The target is the nucleoid-associated protein EDM53_04745 from Rickettsiales, or possibly one domain of it: MNINQIMKQASMLQNKMQEVQQRLDILDVTGTSGGGMVKATVSGKGEIKKISIDKSLVSSGDDIEILEDLIVTALKNAKSNADALVQEEMQTLGIPLEMMKLPI

The starting binder is a nanobody of 126 residues: DVQLVESGGGLVQAGGSLRVSCAASGRTSSIKVMGWFRQAPGKEREFVAAITAKPDATYYADSVKGRFTISRDSAKNTVYLQMNSLKPEDTAVYYCAALRSLSILIWPPPDGYDYWGQGTQVTVSS

Structure prediction before any mutation:
Amino acid sequence: MNINQIMKQASMLQNKMQEVQQRLDILDVTGTSGGGMVKATVSGKGEIKKISIDKSLVSSGDDIEILEDLIVTALKNAKSNADALVQEEMQTLGIPLEMMKLPI
Amino acid sequence: DVQLVESGGGLVQAGGSLRVSCAASGRTSSIKVMGWFRQAPGKEREFVAAITAKPDATYYADSVKGRFTISRDSAKNTVYLQMNSLKPEDTAVYYCAALRSLSILIWPPPDGYDYWGQGTQVTVSS
């Protein structure tokens, strides 16, 4: 392997790492609570995108503290899922962790 | 060692909805990602949507985002693509694909996936 081949491979990998970072931003990762009645969606980087709440929780509820707890739980679950996805991919690839320079 | 079988294709009017399914059999425990691709006559195969096996994470091509929904039934080893607000431009053969790697570097292009189905025709009439 000559130095020109090494430099070309390094440039290609750097471009792919930039693409991976962009794809993490648009990746939808879900978390749930209350048996699925509350669903949170975050990006691959854990940025909050959406909350979905089953109408039965709203129509039955004068117990807003339970709903608030379910929302927090769903968000924590979604964040944990996003972290696990990234961590599992980095462990599988080994080399991309160093080249991706992800804040984990 | 993994087989993918698509079903649910057909003819639908523009603005309508259709759901296609992909059942996986064989060594399904090795599958990390399942996805949908499509190929219209005279065009290259293009990425549509993908979902990871654990945890559920989804990714959509810009052309279908907001109209299509990918989902998974782990008990049946089946992935679905719910297609709403269909346009004539969505007419294509829809292929299921599976990948043993959770590498985001591989999503897309089509040649990164390990296993492919035979395809199911979706036709959207104007």

Residues are numbered sequentially along each chain, without an antibody numbering scheme. Every structure and binding outcome here is a prediction from a modelled interface, with nothing measured.

The nanobody sits on a mostly helical surface, using two loops. In CDR2, Pro55 rests against the target's Asn81 and Leu85, Ala57 against its Leu27 and Tyr59 against its Ile26, while Thr58 hydrogen-bonds backbone to backbone with the target's strand at Asp28. In CDR3, Leu102 meets the target's Leu85 and Glu88, Leu105 its Lys16 and Val20, and Trp107 its Leu27. Ile104 lies among the target's Val20, Arg23, Leu24 and Glu89, with its backbone hydrogen-bonded to Arg23 and Glu89. Each round alters the best design so far, which we call the parent sequence.

What's the verdict on changing Ser103 to Lys, Ile104 to Val and Trp107 to Gly? Unfavourable, with weaker predicted binding. Ser103 only grazes the target's Glu89 and Leu93, but Ile104 and Trp107 supply hydrophobic packing, and both become smaller. Lost packing is a plausible cause, though the variant has no reliable pose and the changes cannot be separated.

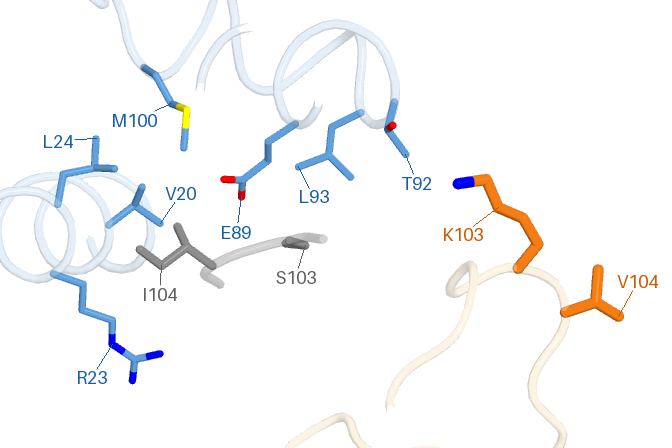
Ile104 to Val and Ser103 to Lys, laid onto the parent's pose near the target's Arg23, Leu24 and Glu89, with old side chains gray, new ones orange and target residues blue. In every panel, a dashed line is a polar contact in that particular model; only those that persist from model to model count as bonds in the text.

Is the variant with Pro55 to Ser and Ala57 to Lys an improvement over the parent sequence? No, it is predicted to be a step backward, and its position on the target is uncertain. Serine gives up the ring that touches the target's Asn81 and Leu85, while lysine brings a charge toward the target's nonpolar Leu27. Either could be costly.

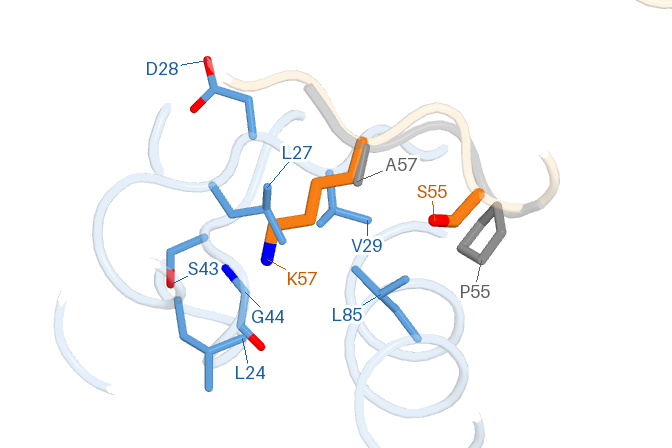
Ala57 to Lys and Pro55 to Ser, laid onto the parent's pose near the target's Leu27, Val29 and Leu85.

Can you tell whether Ala57 to Tyr damages the interface? Yes, predicted binding suffers. A methyl group beside the target's Leu27 becomes a large aromatic ring, which the loop may not accommodate as it stands. With no dependable pose, there are no new contacts to check that against.

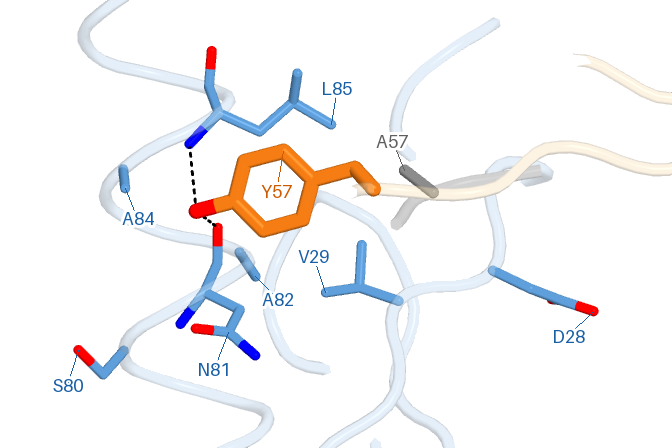
Ala57 to Tyr, with the target's Val29, Asn81 and Leu85.

Will the target be bound less tightly after Pro55 to Ala, Ser103 to Ala and Leu105 to Tyr? Yes, less tightly, by prediction. This round removes the proline ring and serine hydroxyl, and puts a bulkier residue where Leu105 meets the target's Lys16 and Val20. No convincing arrangement emerges, so the cause stays open, and the starting design remains the parent.

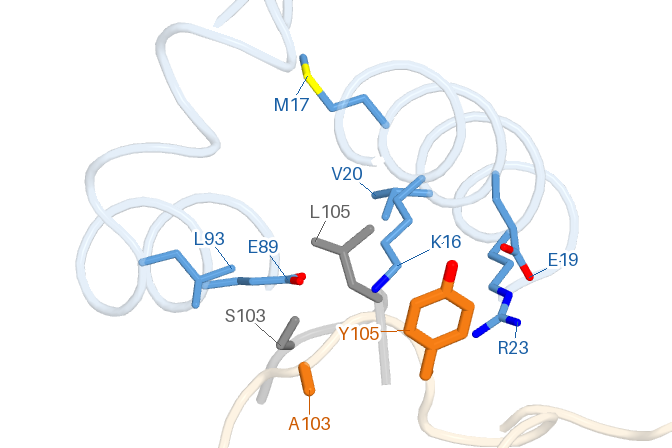
Leu105 to Tyr and Ser103 to Ala, laid onto the parent's pose near the target's Lys16, Val20 and Glu89.

Does Ile104 to Asn weaken or strengthen the association? It weakens it in the model, which cannot place the variant with confidence. Isoleucine offers a hydrocarbon surface to the target's Val20 and Leu24. A polar amide probably suits them poorly, since it would shed water without finding hydrogen-bond partners in those side chains.

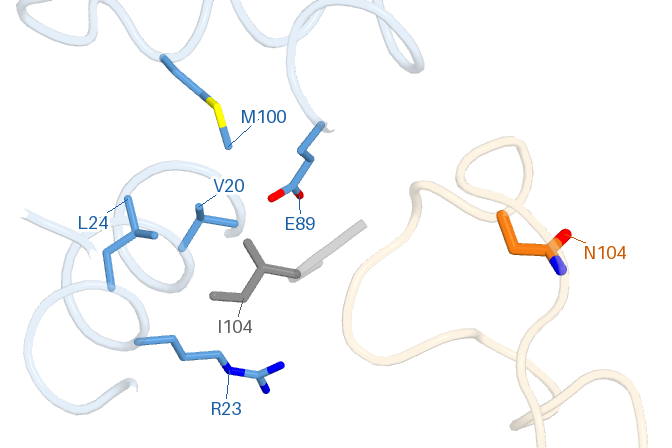
Ile104 to Asn, laid onto the parent's pose near the target's Val20, Arg23 and Leu24.

How about the verdict on Pro108 to Asp? Strongly favourable: predicted binding improves by a wide margin. Proline hardly reaches the target's Arg23, whereas aspartate forms a salt bridge with it. The neighbours adjust too: Tyr59 gains packing on the target's Arg23 and Leu27, and Ile104 trades the target's Val20 for Leu27. Pairing the arginine's positive charge probably helps seat both loops, and this variant becomes the parent sequence.

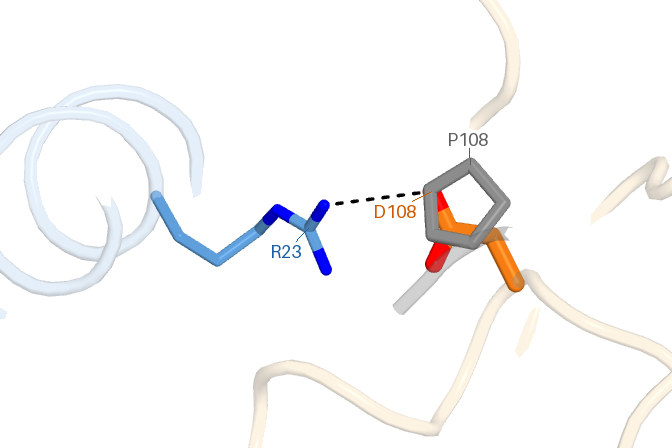
Pro108 to Asp, with the target's Arg23.

Is Ile104 to Leu an improvement over this new parent? No, the prediction makes it a step backward. Leucine keeps the backbone hydrogen bonds to the target's Arg23 and Glu89 and packs against the same residues, including the target's Leu24 and Leu27. The contacts do not explain the loss, although moving the side chain's branch point may subtly spoil the fit.

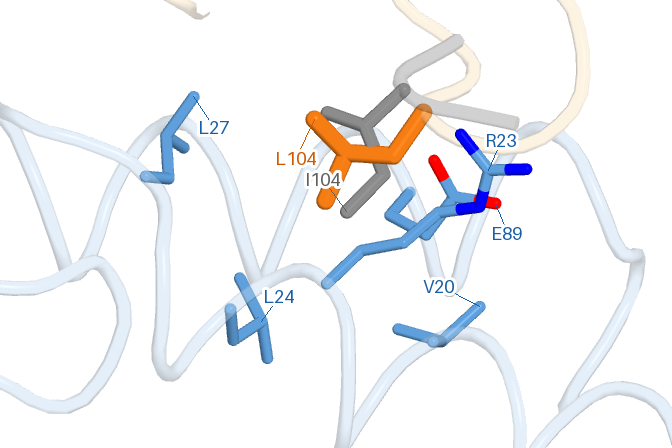
Ile104 to Leu, with the target's Arg23, Leu24, Leu27 and Glu89.

Would you say that Ser103 to His damages the interface? No, it is predicted to benefit binding. In the current parent, serine hydrogen-bonds to the target's Glu89. Histidine keeps that bond and lays its ring against the target's Thr92, while Leu105 gains contact with the target's Arg23. The advantage seems to be added surface with the polar interaction preserved, and His103 is carried forward.

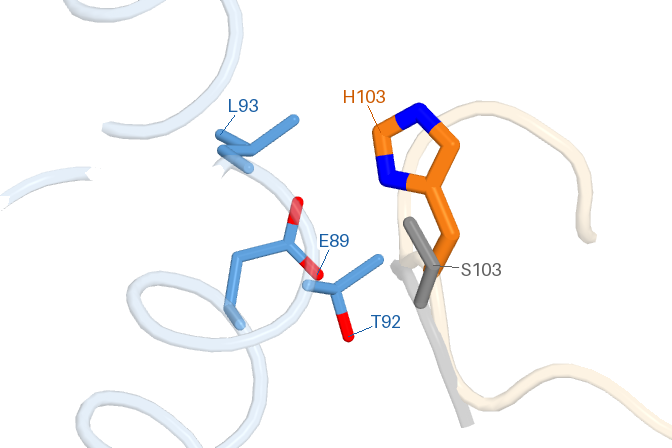
Ser103 to His, with the target's Glu89, Thr92 and Leu93.

Will the target be bound less tightly if Ala57 to Tyr is made in this parent? Yes, far less tightly, according to the model. Alanine here just brushes the target's Asp28, Val29 and Leu85. Tyrosine packs on the target's Val29, Asn81 and Leu85 and hydrogen-bonds to the backbone of that Asn81. These attractive-looking contacts leave the drop unexplained, so a richer interface on paper is no guarantee.

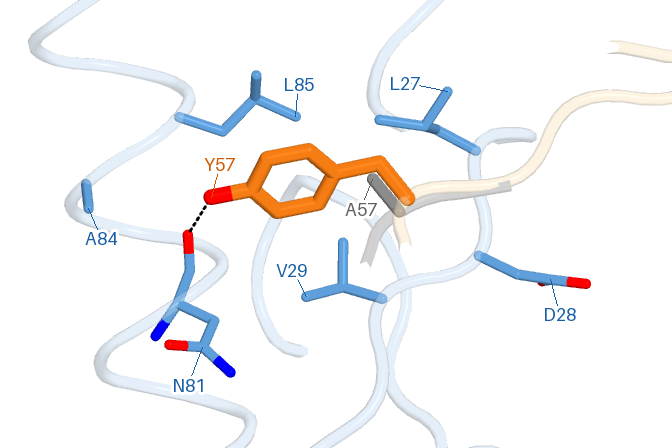
Ala57 to Tyr, with the target's Leu27, Val29, Asn81 and Leu85.

Does Asp56 to Val together with Ala57 to Tyr weaken or strengthen the association? It strengthens it, as modelled. Valine keeps the backbone pairing with the target's Thr30 and exchanges aspartate's additional hydrogen bond there for packing. Tyr57 makes the contacts we just saw and also reaches the target's Leu27, while Tyr59 leaves that leucine and hydrogen-bonds to the target's Arg23.

Only position 56 distinguishes this variant from the previous one, so the tyrosine's value depends on its neighbour. Perhaps an uncharged, beta-branched residue, well suited to a strand, lets the ring settle. Valine is not tested alone, and both changes enter the parent sequence.

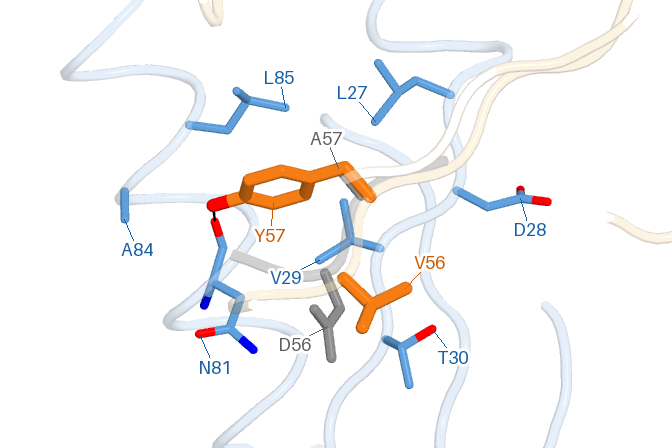
Ala57 to Tyr and Asp56 to Val, with the target's Leu27, Val29, Thr30, Asn81 and Leu85.

And the verdict on Thr52 to Ser? Neutral, with predicted binding about the same. Neither residue keeps steady contact with the target, so losing a methyl group here appears to matter little. The parent keeps its threonine.

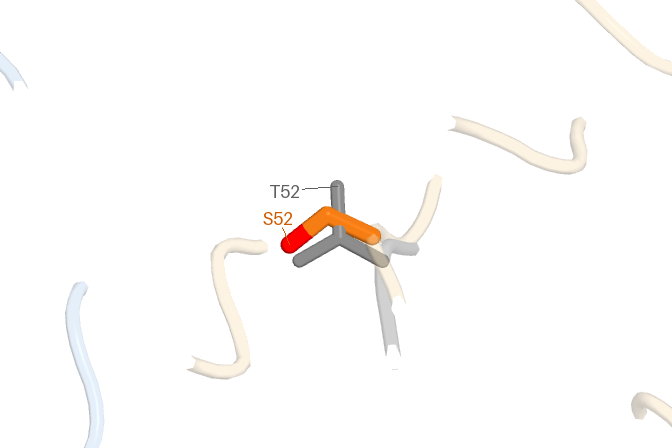
Thr52 to Ser, with no target residue close enough to be drawn.

Is the combination of Thr52 to Ser, Lys54 to Asn and Pro55 to Gly an improvement over the parent? Yes, a predicted improvement. Positions 52 and 54 make no lasting target contact before or after, and glycine gives up proline's packing on the target's Asn81, only skimming its Thr30. Val56 now packs on that Asn81 instead of the target's Thr30, with which it gains a hydrogen bond.

Asparagine and glycine are common in tight turns, so the loop may be finding a more comfortable shape. Ser52 alone is neutral, which points toward the other changes without singling one out. All three are carried forward.

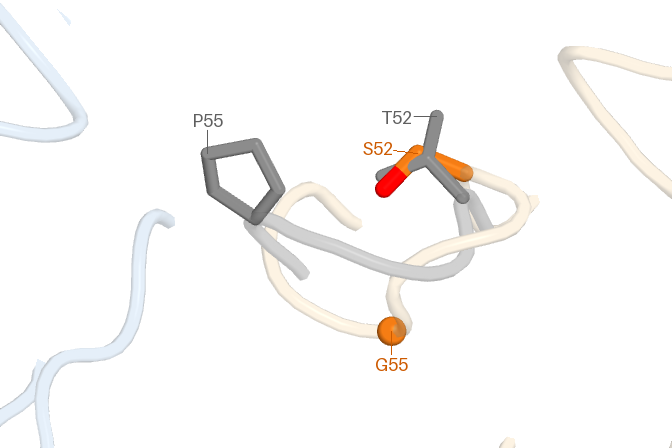
Pro55 to Gly and Thr52 to Ser, with the old binder laid onto the new pose and no target residue close enough to be drawn.

Do Ile104 to Met, Trp107 to Glu and Asp108 to Leu damage the interface? Yes, binding is expected to suffer. Glu107 takes over the salt bridge to the target's Arg23, but tryptophan's contact with the target's Leu27 goes, and Leu108 finds no steady partner. Met104 keeps its backbone bonds yet stops packing on the target's Arg23, Leu24 and Glu89.

Leu105 picks up the target's Leu24, Leu85 and Glu89, while His103 loses its hold on the target's Glu89 and Thr92, and Val56 loses a hydrogen bond to the target's Thr30. A relocated salt bridge apparently cannot make up for this reshuffling, though no single change can be blamed.

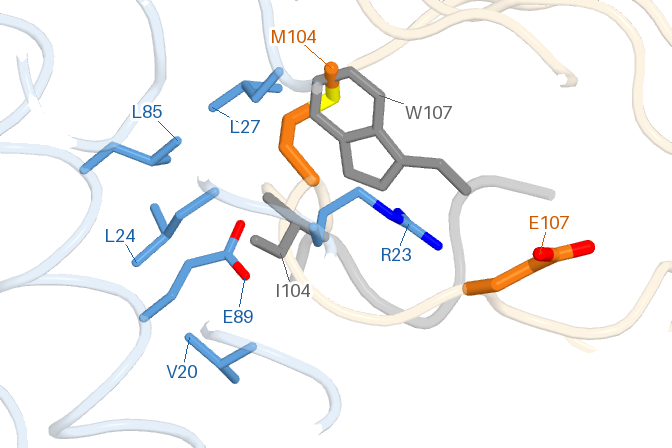
Ile104 to Met and Trp107 to Glu, with the target's Arg23, Leu24, Leu27 and Glu89.

Will the target be held less tightly after Ile104 to Val alone? Yes, much less tightly in the prediction, and no trustworthy pose remains. Isoleucine by now packs among the target's Arg23, Leu24, Leu27, Leu85 and Glu89. Valine has the same branching but is a carbon shorter, which suggests that reach matters as well as shape.

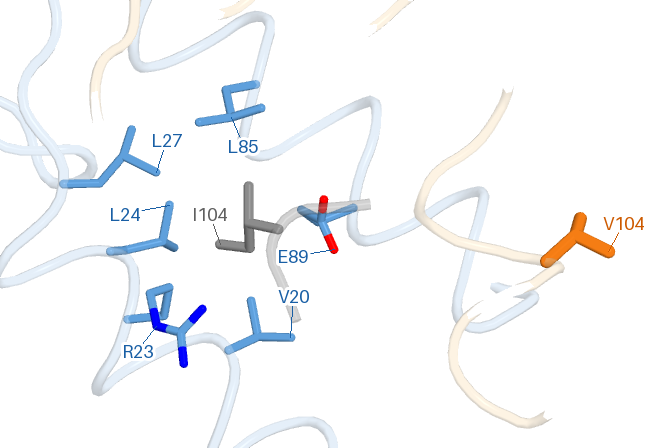
Ile104 to Val, laid onto the parent's pose near the target's Arg23, Leu24, Leu27 and Leu85.

Does Ile104 to Tyr weaken or strengthen the association? It is predicted to weaken it greatly, again leaving the pose unresolved. A broad, flat ring may not fit where isoleucine nestles among the target's leucines. With smaller, polar and differently branched replacements also faring worse, we can infer a site that is particular about both shape and chemistry.

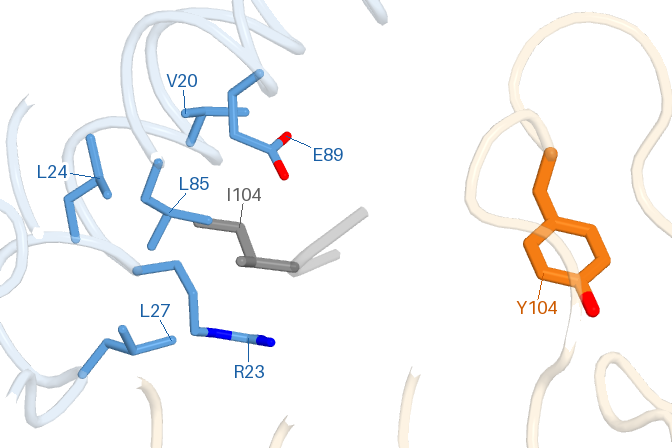
Ile104 to Tyr, laid onto the parent's pose near the target's Arg23, Leu24, Leu27 and Leu85.

What's the verdict on Trp107 to Ala with Asp108 to Glu? Very unfavourable, with far weaker predicted binding and no settled pose. Alanine removes the ring that covers the target's Leu27. Glutamate keeps the negative charge, but its extra length could misalign the salt bridge to the target's Arg23. This round cannot tell those effects apart.

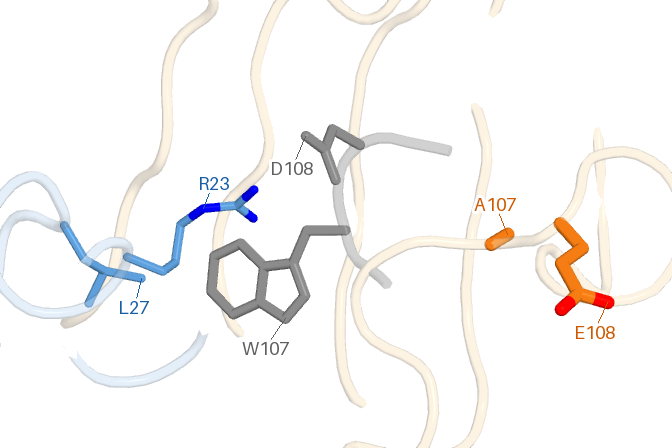
Trp107 to Ala and Asp108 to Glu, laid onto the parent's pose near the target's Arg23 and Leu27.

Is Val56 to Thr an improvement over the parent sequence? No, it is predicted to be on par. Threonine keeps the backbone pairing with the target's Thr30 and the packing on its Asn81, though the additional hydrogen bond to that Thr30 disappears. Both residues are uncharged and beta-branched, which may be what this position needs. Valine stays.

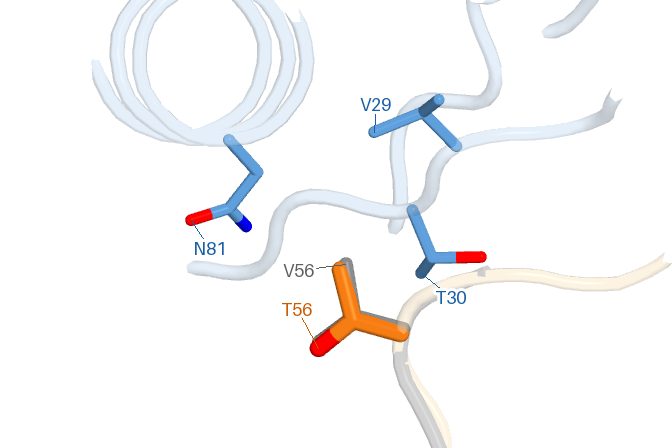
Val56 to Thr, with the target's Val29, Thr30 and Asn81.

The best design overall therefore carries Ser52, Asn54, Gly55, Val56, Tyr57, His103 and Asp108. It has a confidently modelled interface and is predicted to bind far better than the start: DVQLVESGGGLVQAGGSLRVSCAASGRTSSIKVMGWFRQAPGKEREFVAAISANGVYTYYADSVKGRFTISRDSAKNTVYLQMNSLKPEDTAVYYCAALRSLHILIWDPPDGYDYWGQGTQVTVSS

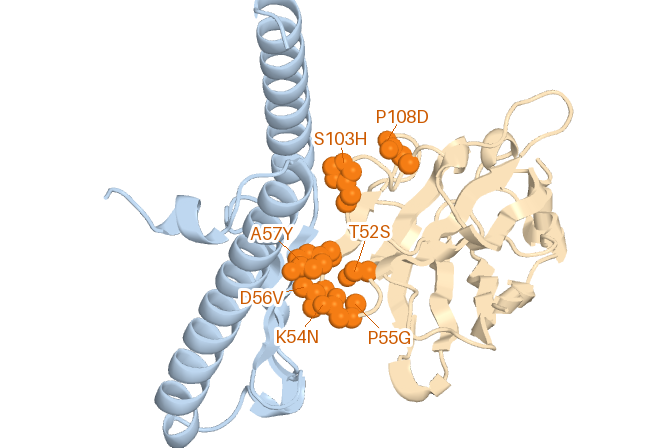
The whole final complex, with the target pale blue, the binder pale orange and side chains that differ from the start as orange spheres.

So what does this target want from a binder? In CDR3, the predictions favour isoleucine at 104, packed among the target's Leu24, Leu27 and Leu85, with its backbone bonded to the target's Arg23 and Glu89. They favour aspartate at 108 to pair with that arginine, and histidine at 103 to bond with that glutamate while touching the target's Thr92. Leu102, Leu105 and Trp107 supply the surrounding hydrophobic contact.

In CDR2, they favour backbone pairing from positions 56 and 58 to the target's Thr30 and Asp28, with valine or threonine at 56, preceded by Asn54 and Gly55. Tyr57 then spans the target's Leu27, Val29, Asn81 and Leu85, and Tyr59 rests on its Arg23 and Ile26.

The predictions argue against replacing Ile104, even conservatively, and against placing Tyr57 beside Asp56. Every variant lacking Trp107 also fares worse, though always with other changes present. The framework's Lys65 lies near the target's Lys49, a like-charge pairing whose cost remains untested.